Side-chain chemistry at a minibinder interface with coenzyme PQQ synthesis D

The site on coenzyme PQQ synthesis D posed a mixed chemical problem. An exposed strand offered backbone hydrogen bonds amid charged and aliphatic side chains, while the neighbouring helices set aromatic rings beside polar groups. A binder had to cover the nonpolar surface without leaving buried polar atoms unpaired. All structures and outcomes described here came from computation, not experiment.

Target sequence: MKLDLGKIPKKNVDYDYDEESKIYTILMVHTGLNHRLAQKIWHKPKITRVRLEGMGNTVWEAINGQNSIEDIGEILKEIYGEKAEPLYERLGQYLRHLEKNKFIKY

Starting minibinder, 86 residues: SEPLRRAERLAERLRRRTVEREGLRFLSATIFVSPKTGRPFLIVLFFIAEPERSGGILRVRRFVRFYDADTGEVLFALVTENLYDV

A model of the two together, with the target as the first chain:
């Protein structure tokens, strides 16, 4: 898949931030007026929490509706240096994962 | 190819180590090889399912980890916790 570095991601979910740990947690509460008790939507979770770890917290913070993928990558490079390489391929796959889960949109 | 074989060997080591050390169940590993640099990386999924002691709740945690295939370091990770009524 070709990565368009000029694309600008936007956050698409609610989240919390813990100032002490500097960790973001995505929170999704799955409320619905589903009355199919015999089928039981018990296979659907009622609450989903997604804790971001490592460089993913830096990426989440940098997703502000103004930074392109290239801008986010430069932030990672500045903070983490060679640890982030090969930067844009890894970042691209991470952002694709976030988009597929609808945590971000373009 | 050699980068793919390196990544496959690392995925197997990580699978065993994570199961043994953390008690997690393995779901999948996806290998990507940089066409620009030839350097591989991995996206590996694990999970654990635990009923709550009070009953009526099942907690399932899924772990998504992006590994550098040469160093084995985790670059990005997410831990998804789903709570189900049972």
């Amino acid at each position: 898949m070709k990565l368009d570095l000029g694309k600008i991601p936007k956050k698409n979910v609610d989240y919390d931030y813990d100032e002490e740990s500097k960790i973001y947690t995505i929170l999704m509460v799955h409320t619905g007026l589903n009355h199919r008790l015999a089928q039981k939507i018990w296979h659907k979770p009622k609450i989903t929490r997604v804790r971001l770890e490592g460089m993913g917290n830096t990426v989440w913070e940098a997703i502000n509706g103004q930074n392109s993928i290239e801008d986010i990558g430069e932030i990672l490079k500045e903070i983490y240096g060679e640890k982030a390489e090969p930067l844009y391929e890894r970042l691209g796959q991470y952002l694709r994962h976030l988009e597929k889960n609808k945590f971000i949109k373009y | 190819s050699e980068p793919l074989r390196r990544a496959e060997r690392l995925a197997e080591r990580l699978r065993r180590r994570t199961v043994e050390r953390e008690g997690l169940r393995f779901l999948s590993a996806t290998i990507f090889v940089s066409p620009k640099t030839g350097r591989p990386f991995l996206i590996v999924l694990f999970f654990i399912a635990e009923p709550e002691r009070s009953g009526g709740i099942l907690r399932v945690r899924r772990f998504v980890r992006f590994y550098d295939a040469d160093t084995g370091e985790v670059l990005f990770a997410l831990v998804t916790e789903n709570l189900y009524d049972v």

In the starting model, the binder's fifth strand, Leu75 to Asp85, ran along the target's exposed strand, and the rest of its interface faced the helices. Each step compared one mutation with the baseline, meaning the best design up to that point.

Variant V64L had a predicted affinity similar to that of the baseline. On the binder's fourth strand, leucine rested against target His97 as valine had. Binder Phe76 reached target Val59, but binder Phe66 and Leu78 lost touch with the histidine, and Leu78 also with target Tyr94. The larger side chain apparently redistributed the packing without improving it, and valine was kept.

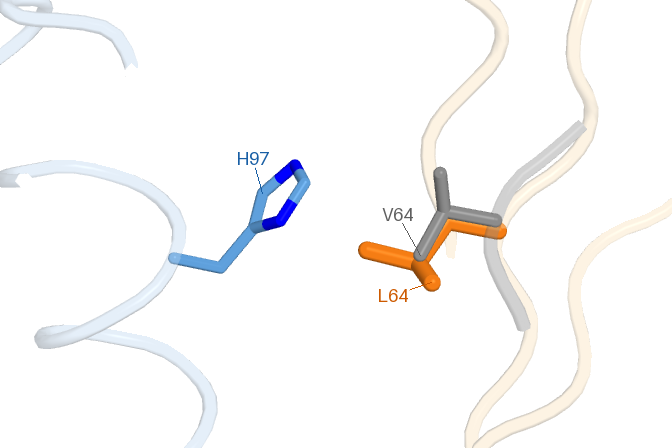
V64L beside target His97, with the old side chain in gray, the new one in orange and the target residue in blue. These views use one predicted model apiece and draw its polar contacts as dashes; some don't hold up in repeat predictions, and the text doesn't count them.

V79M yielded a binder predicted to grip the target about as firmly as the baseline. This fifth-strand position kept its backbone hydrogen bond to target Arg51, and methionine additionally lay against that residue. The added contact may have been too exposed to matter, and the mutation was not retained.

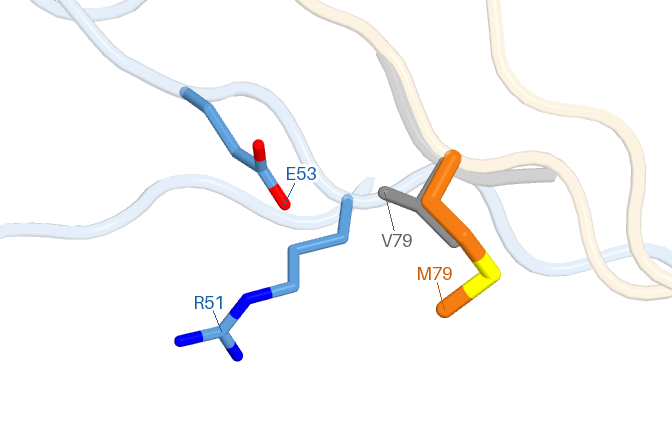
V79M with target Arg51 and Glu53.

For D68S against the baseline, the predicted binding advantage went to the variant. Asp68, on the binder's fourth strand, had formed a salt bridge with target Arg90, which serine only grazed. Meanwhile binder Arg39 gained a salt bridge to target Glu82 and contact with Glu85, and binder Ser34 settled against target Glu89, although binder Phe66 and Phe76 lost some packing. Removing a carboxylate may have eased the approach to this acidic stretch. D68S entered the baseline.

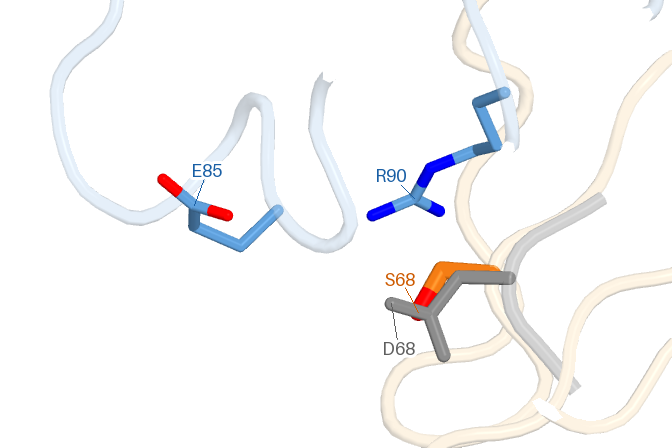
D68S with target Glu85 and Arg90.

Predicted engagement of the target waned sharply with L83R, which was discarded. Near the end of the binder's fifth strand, arginine preserved the backbone bonds to target Lys46 and Ile47 but lost leucine's nonpolar contact with Ile47. The salt bridge from binder Glu81 to target Arg49 also disappeared. A positive charge probably suited neither the isoleucine nor its basic surroundings.

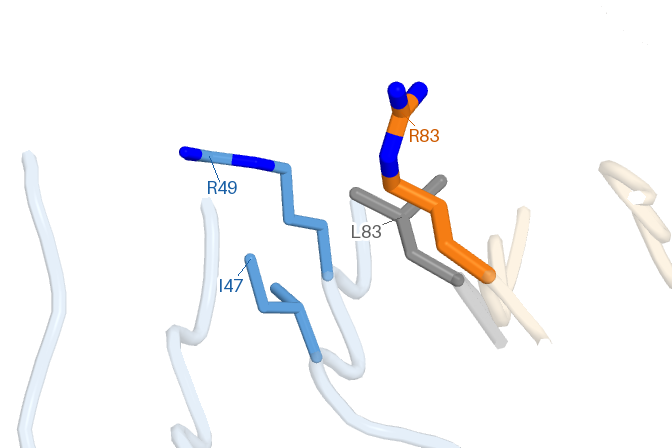
L83R with target Ile47 and Arg49.

Variant R62T had a lower computed affinity than the baseline and was set aside. Neither arginine nor threonine at this fourth-strand position touched the target consistently. Binder Phe76 exchanged contact with target Gly56 for contact with target Leu76 and Leu91, but that shift offered no clear explanation.

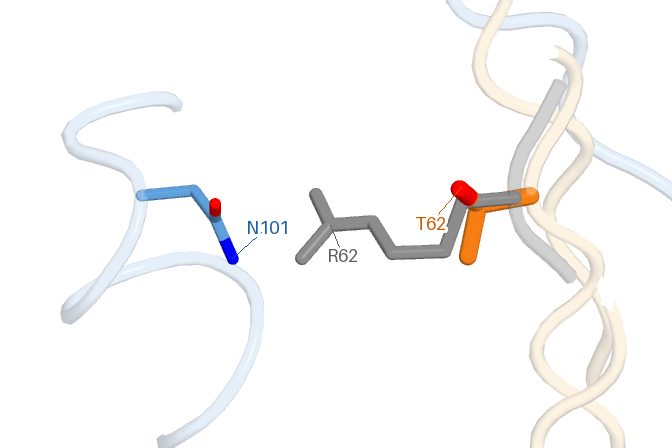
R62T with target Asn101.

A77K gave a binder expected to hold the target far less firmly. Lysine retained alanine's backbone bond from the fifth strand to target Glu53 and even added packing and a salt bridge there, while neighbouring binder Phe76 lost target Val59. These contacts did not account for so large a decline, although a long side chain might have strained the strand pairing. Alanine stayed.

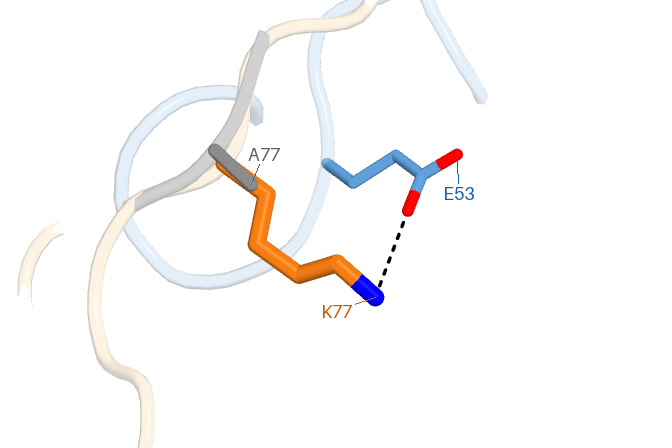
A77K with target Glu53.

Between E81D and the baseline, predicted binding favored the baseline by a wide margin. Binder Glu81 had lain alongside target Arg49 across the paired strands and formed a salt bridge with it, whereas aspartate kept only the backbone bond. Because the charge was unchanged, the likely cause was the reach lost with one methylene group.

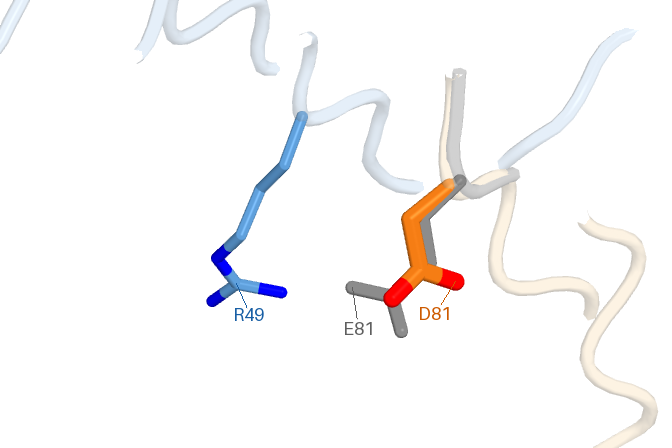
E81D with target Arg49.

Modelled engagement weakened with L78Y, and leucine was retained. Binder Leu78 sat between the target's strand and helix, among Val50, Leu52, Tyr94 and His97. Tyrosine kept these neighbours and added hydrogen bonds to target His97 and Asn101, while binder Phe66 replaced Val64 against the histidine. The new bonds presumably did not repay the cost of accommodating a larger, more polar side chain.

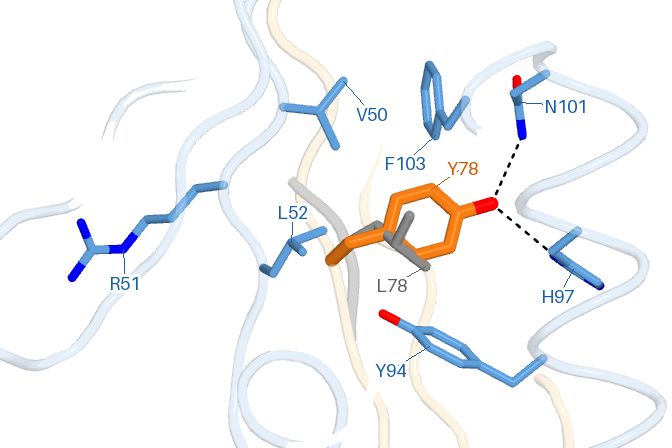
L78Y among target Val50, Leu52, Tyr94, His97 and Asn101.

Variant E81Q showed lower predicted affinity than the baseline and was not kept. Glutamine maintained the backbone bond to target Arg49 but lost both the salt bridge and the side-chain packing. Since it matches glutamate in length, this result and the larger loss with aspartate suggested that the position needed charge and reach together.

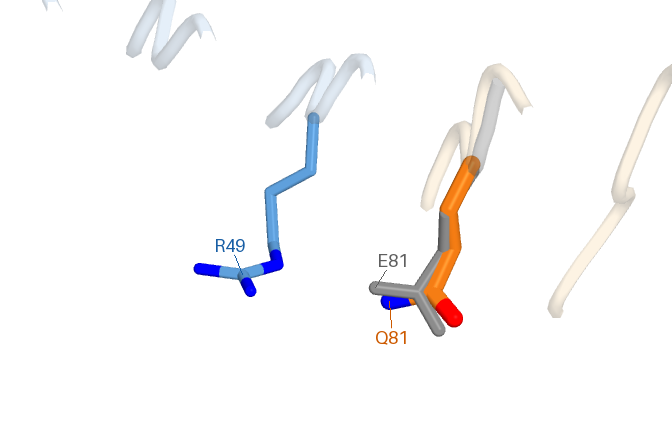
E81Q with target Arg49.

R53V produced a binder predicted to grip more firmly than the baseline. Neither residue at this third-strand position made lasting contact with the target, so the effect appeared indirect. Binder Phe41 gained a backbone hydrogen bond to target Arg90, and binder Leu42 met target Arg90 and Gln93, while the contacts that binder Ser34 and Arg39 had acquired with D68S were lost. Valine favors strand conformations and may have adjusted how the sheet met the helix. The baseline became D68S/R53V.

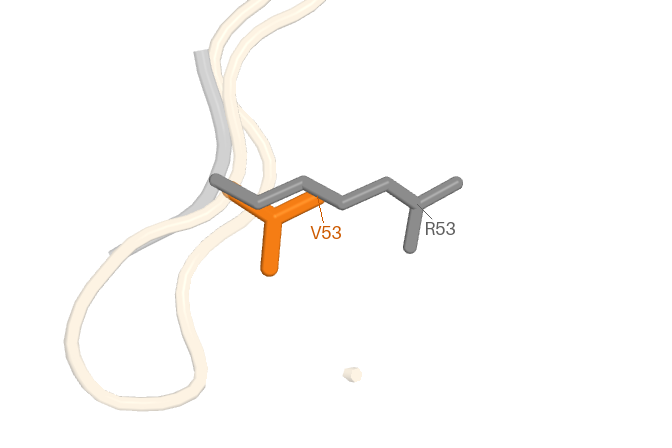
R53V, with no target residue near enough to be drawn.

V79R against this baseline was a tie in predicted binding. Like valine in this model, arginine touched target Arg51 and shared a backbone bond with it, but it also brought two positive charges together. Solvent exposure may have softened the repulsion, consistent with the earlier tolerance of methionine. Valine remained.

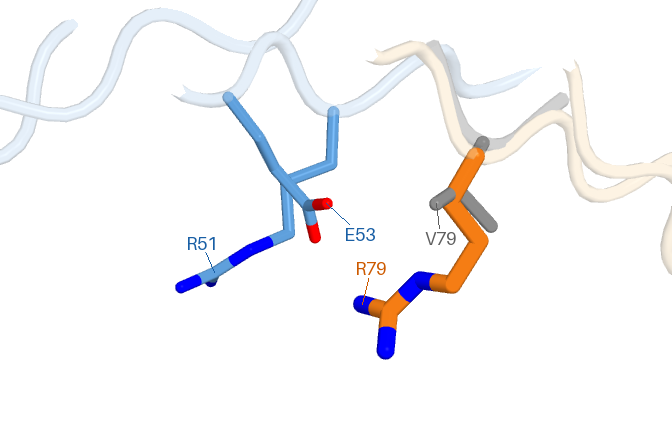
V79R with target Arg51 and Glu53.

Computed engagement persisted essentially unchanged with T80N, which was not adopted. In the middle of the fifth strand, asparagine leaned on target Val50 as threonine had, suggesting that either small polar residue could cover it. The accompanying loss of contact between binder Leu75 and target Lys83 carried no evident cost.

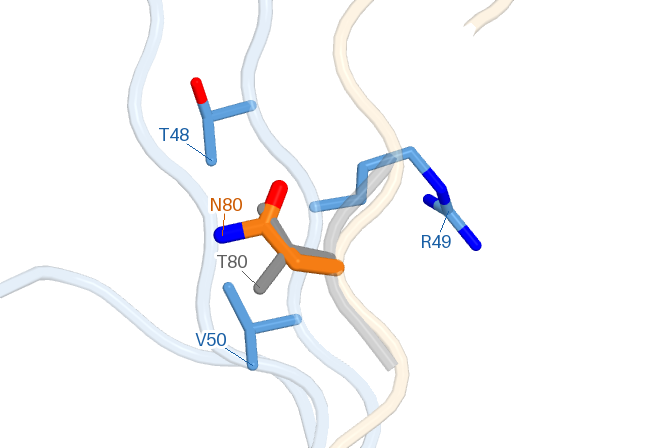
T80N with target Thr48, Arg49 and Val50.

Variant N82Y was similar to the baseline in predicted affinity. Binder Asn82 had touched target Pro45 and hydrogen-bonded to Thr48, where a target loop led into the strand. Tyrosine lay against both without that bond, so added packing plausibly offset the lost polar interaction. Asparagine was kept.

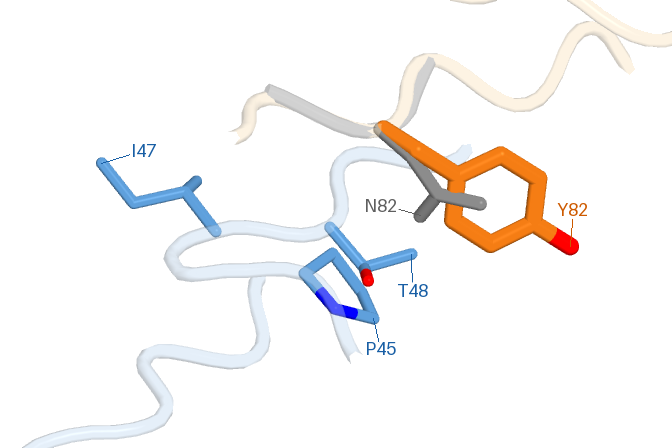
N82Y with target Pro45, Ile47 and Thr48.

F41Y yielded a binder expected to hold the target about as firmly as before. On the binder's second strand, either ring contacted target Pro86, Glu89, Arg90 and Gln93, and the backbone bond to Arg90 survived. Tyrosine added a hydrogen bond to Gln93, which perhaps merely replaced bonds to water. The baseline was unchanged.

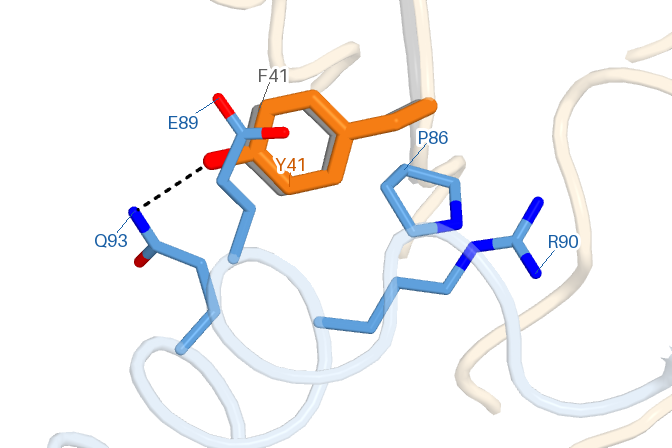
F41Y with target Pro86, Glu89, Arg90 and Gln93.

F46A and the baseline came out level in modelled binding. Binder Phe46, also on the second strand, had touched target His97, whereas alanine made no consistent contact. The ring seemed dispensable, possibly because other binder residues also covered the histidine, but the mutation was not carried forward.

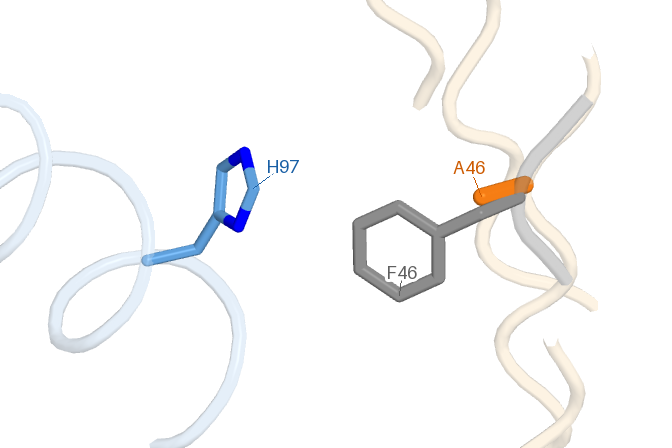
F46A with target His97.

Predicted engagement held steady with S68K. Binder Ser68 by now formed a hydrogen bond to target Arg90. Lysine instead lay against that like-charged residue and made a salt bridge with target Glu82, which binder Glu73 also approached. Attraction and repulsion may have cancelled, and serine stayed.

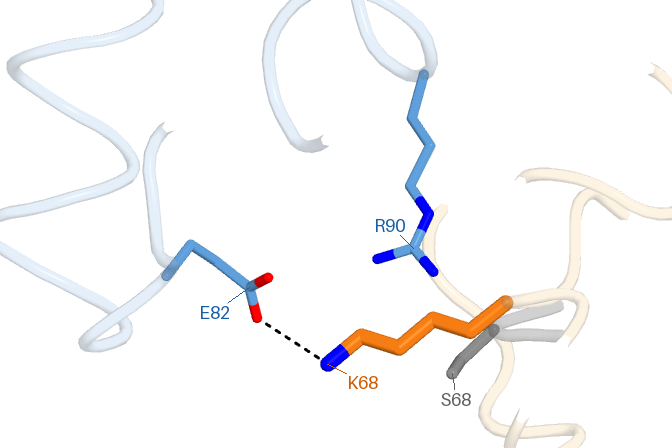
S68K with target Glu82 and Arg90.

Variant F76T had about the same computed affinity as the baseline and was not retained. Early in the fifth strand, threonine preserved the ring's contacts with target Met55 and Tyr94 and added hydrogen bonds to the backbone of target Glu53 and Gly56. These may have balanced the loss of binder Asp70's salt bridge to target Arg90 and of binder Leu75's contact with target Lys83.

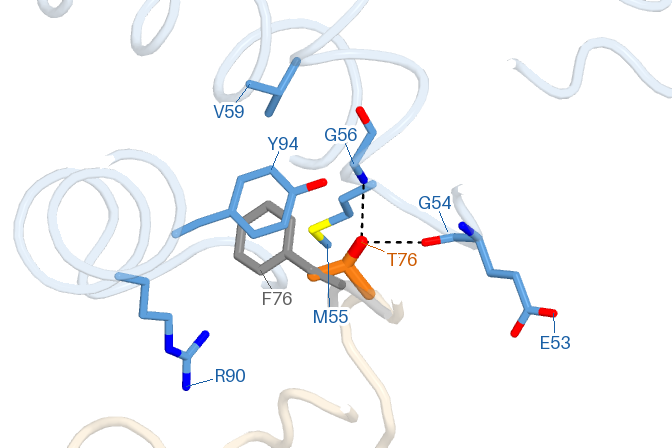
F76T with target Glu53, Met55, Gly56 and Tyr94.

The best design overall was R53V/D68S, which was predicted to bind far better than the starting design and had a confidently modelled interface.

Final sequence: SEPLRRAERLAERLRRRTVEREGLRFLSATIFVSPKTGRPFLIVLFFIAEPEVSGGILRVRRFVRFYSADTGEVLFALVTENLYDV

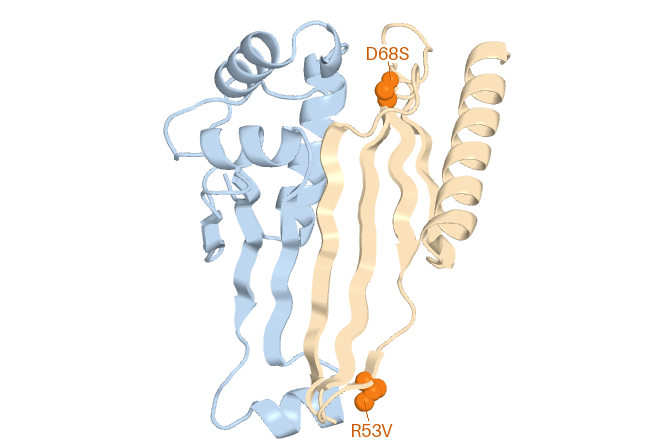
The whole final complex, with the target in pale blue, the binder in pale orange and the side chains that differ from the start as orange spheres.

Taken together, the predictions favored a binder whose fifth strand paired with the target backbone from Lys46 to Met55. Along that binder strand they preferred a small alanine at 77, an aliphatic leucine at 78 between the target's strand and helix, a glutamate at 81 with the length and charge to engage target Arg49, and a nonpolar leucine at 83 against target Ile47. Binder Phe32, Phe41, Leu42, Val64 and Phe66 supplied a largely hydrophobic cover for the target helix bearing Arg90, Gln93 and His97, although not all were varied. Serine was preferred to aspartate at binder position 68, where lysine did about as well as serine, and valine to arginine at 53, outside the contact surface. Binder positions 41, 46, 64, 76, 79, 80 and 82 tolerated the replacements tried without benefit.

The changes to avoid, according to the predictions, were lysine at binder position 77, tyrosine at 78, a shortened or neutral side chain at 81, arginine at 83 and threonine at 62. An extra salt bridge or hydrogen bond was not in itself a sign of tighter predicted binding, and the models favored side chains whose size and polarity fitted their surroundings on the paired strands.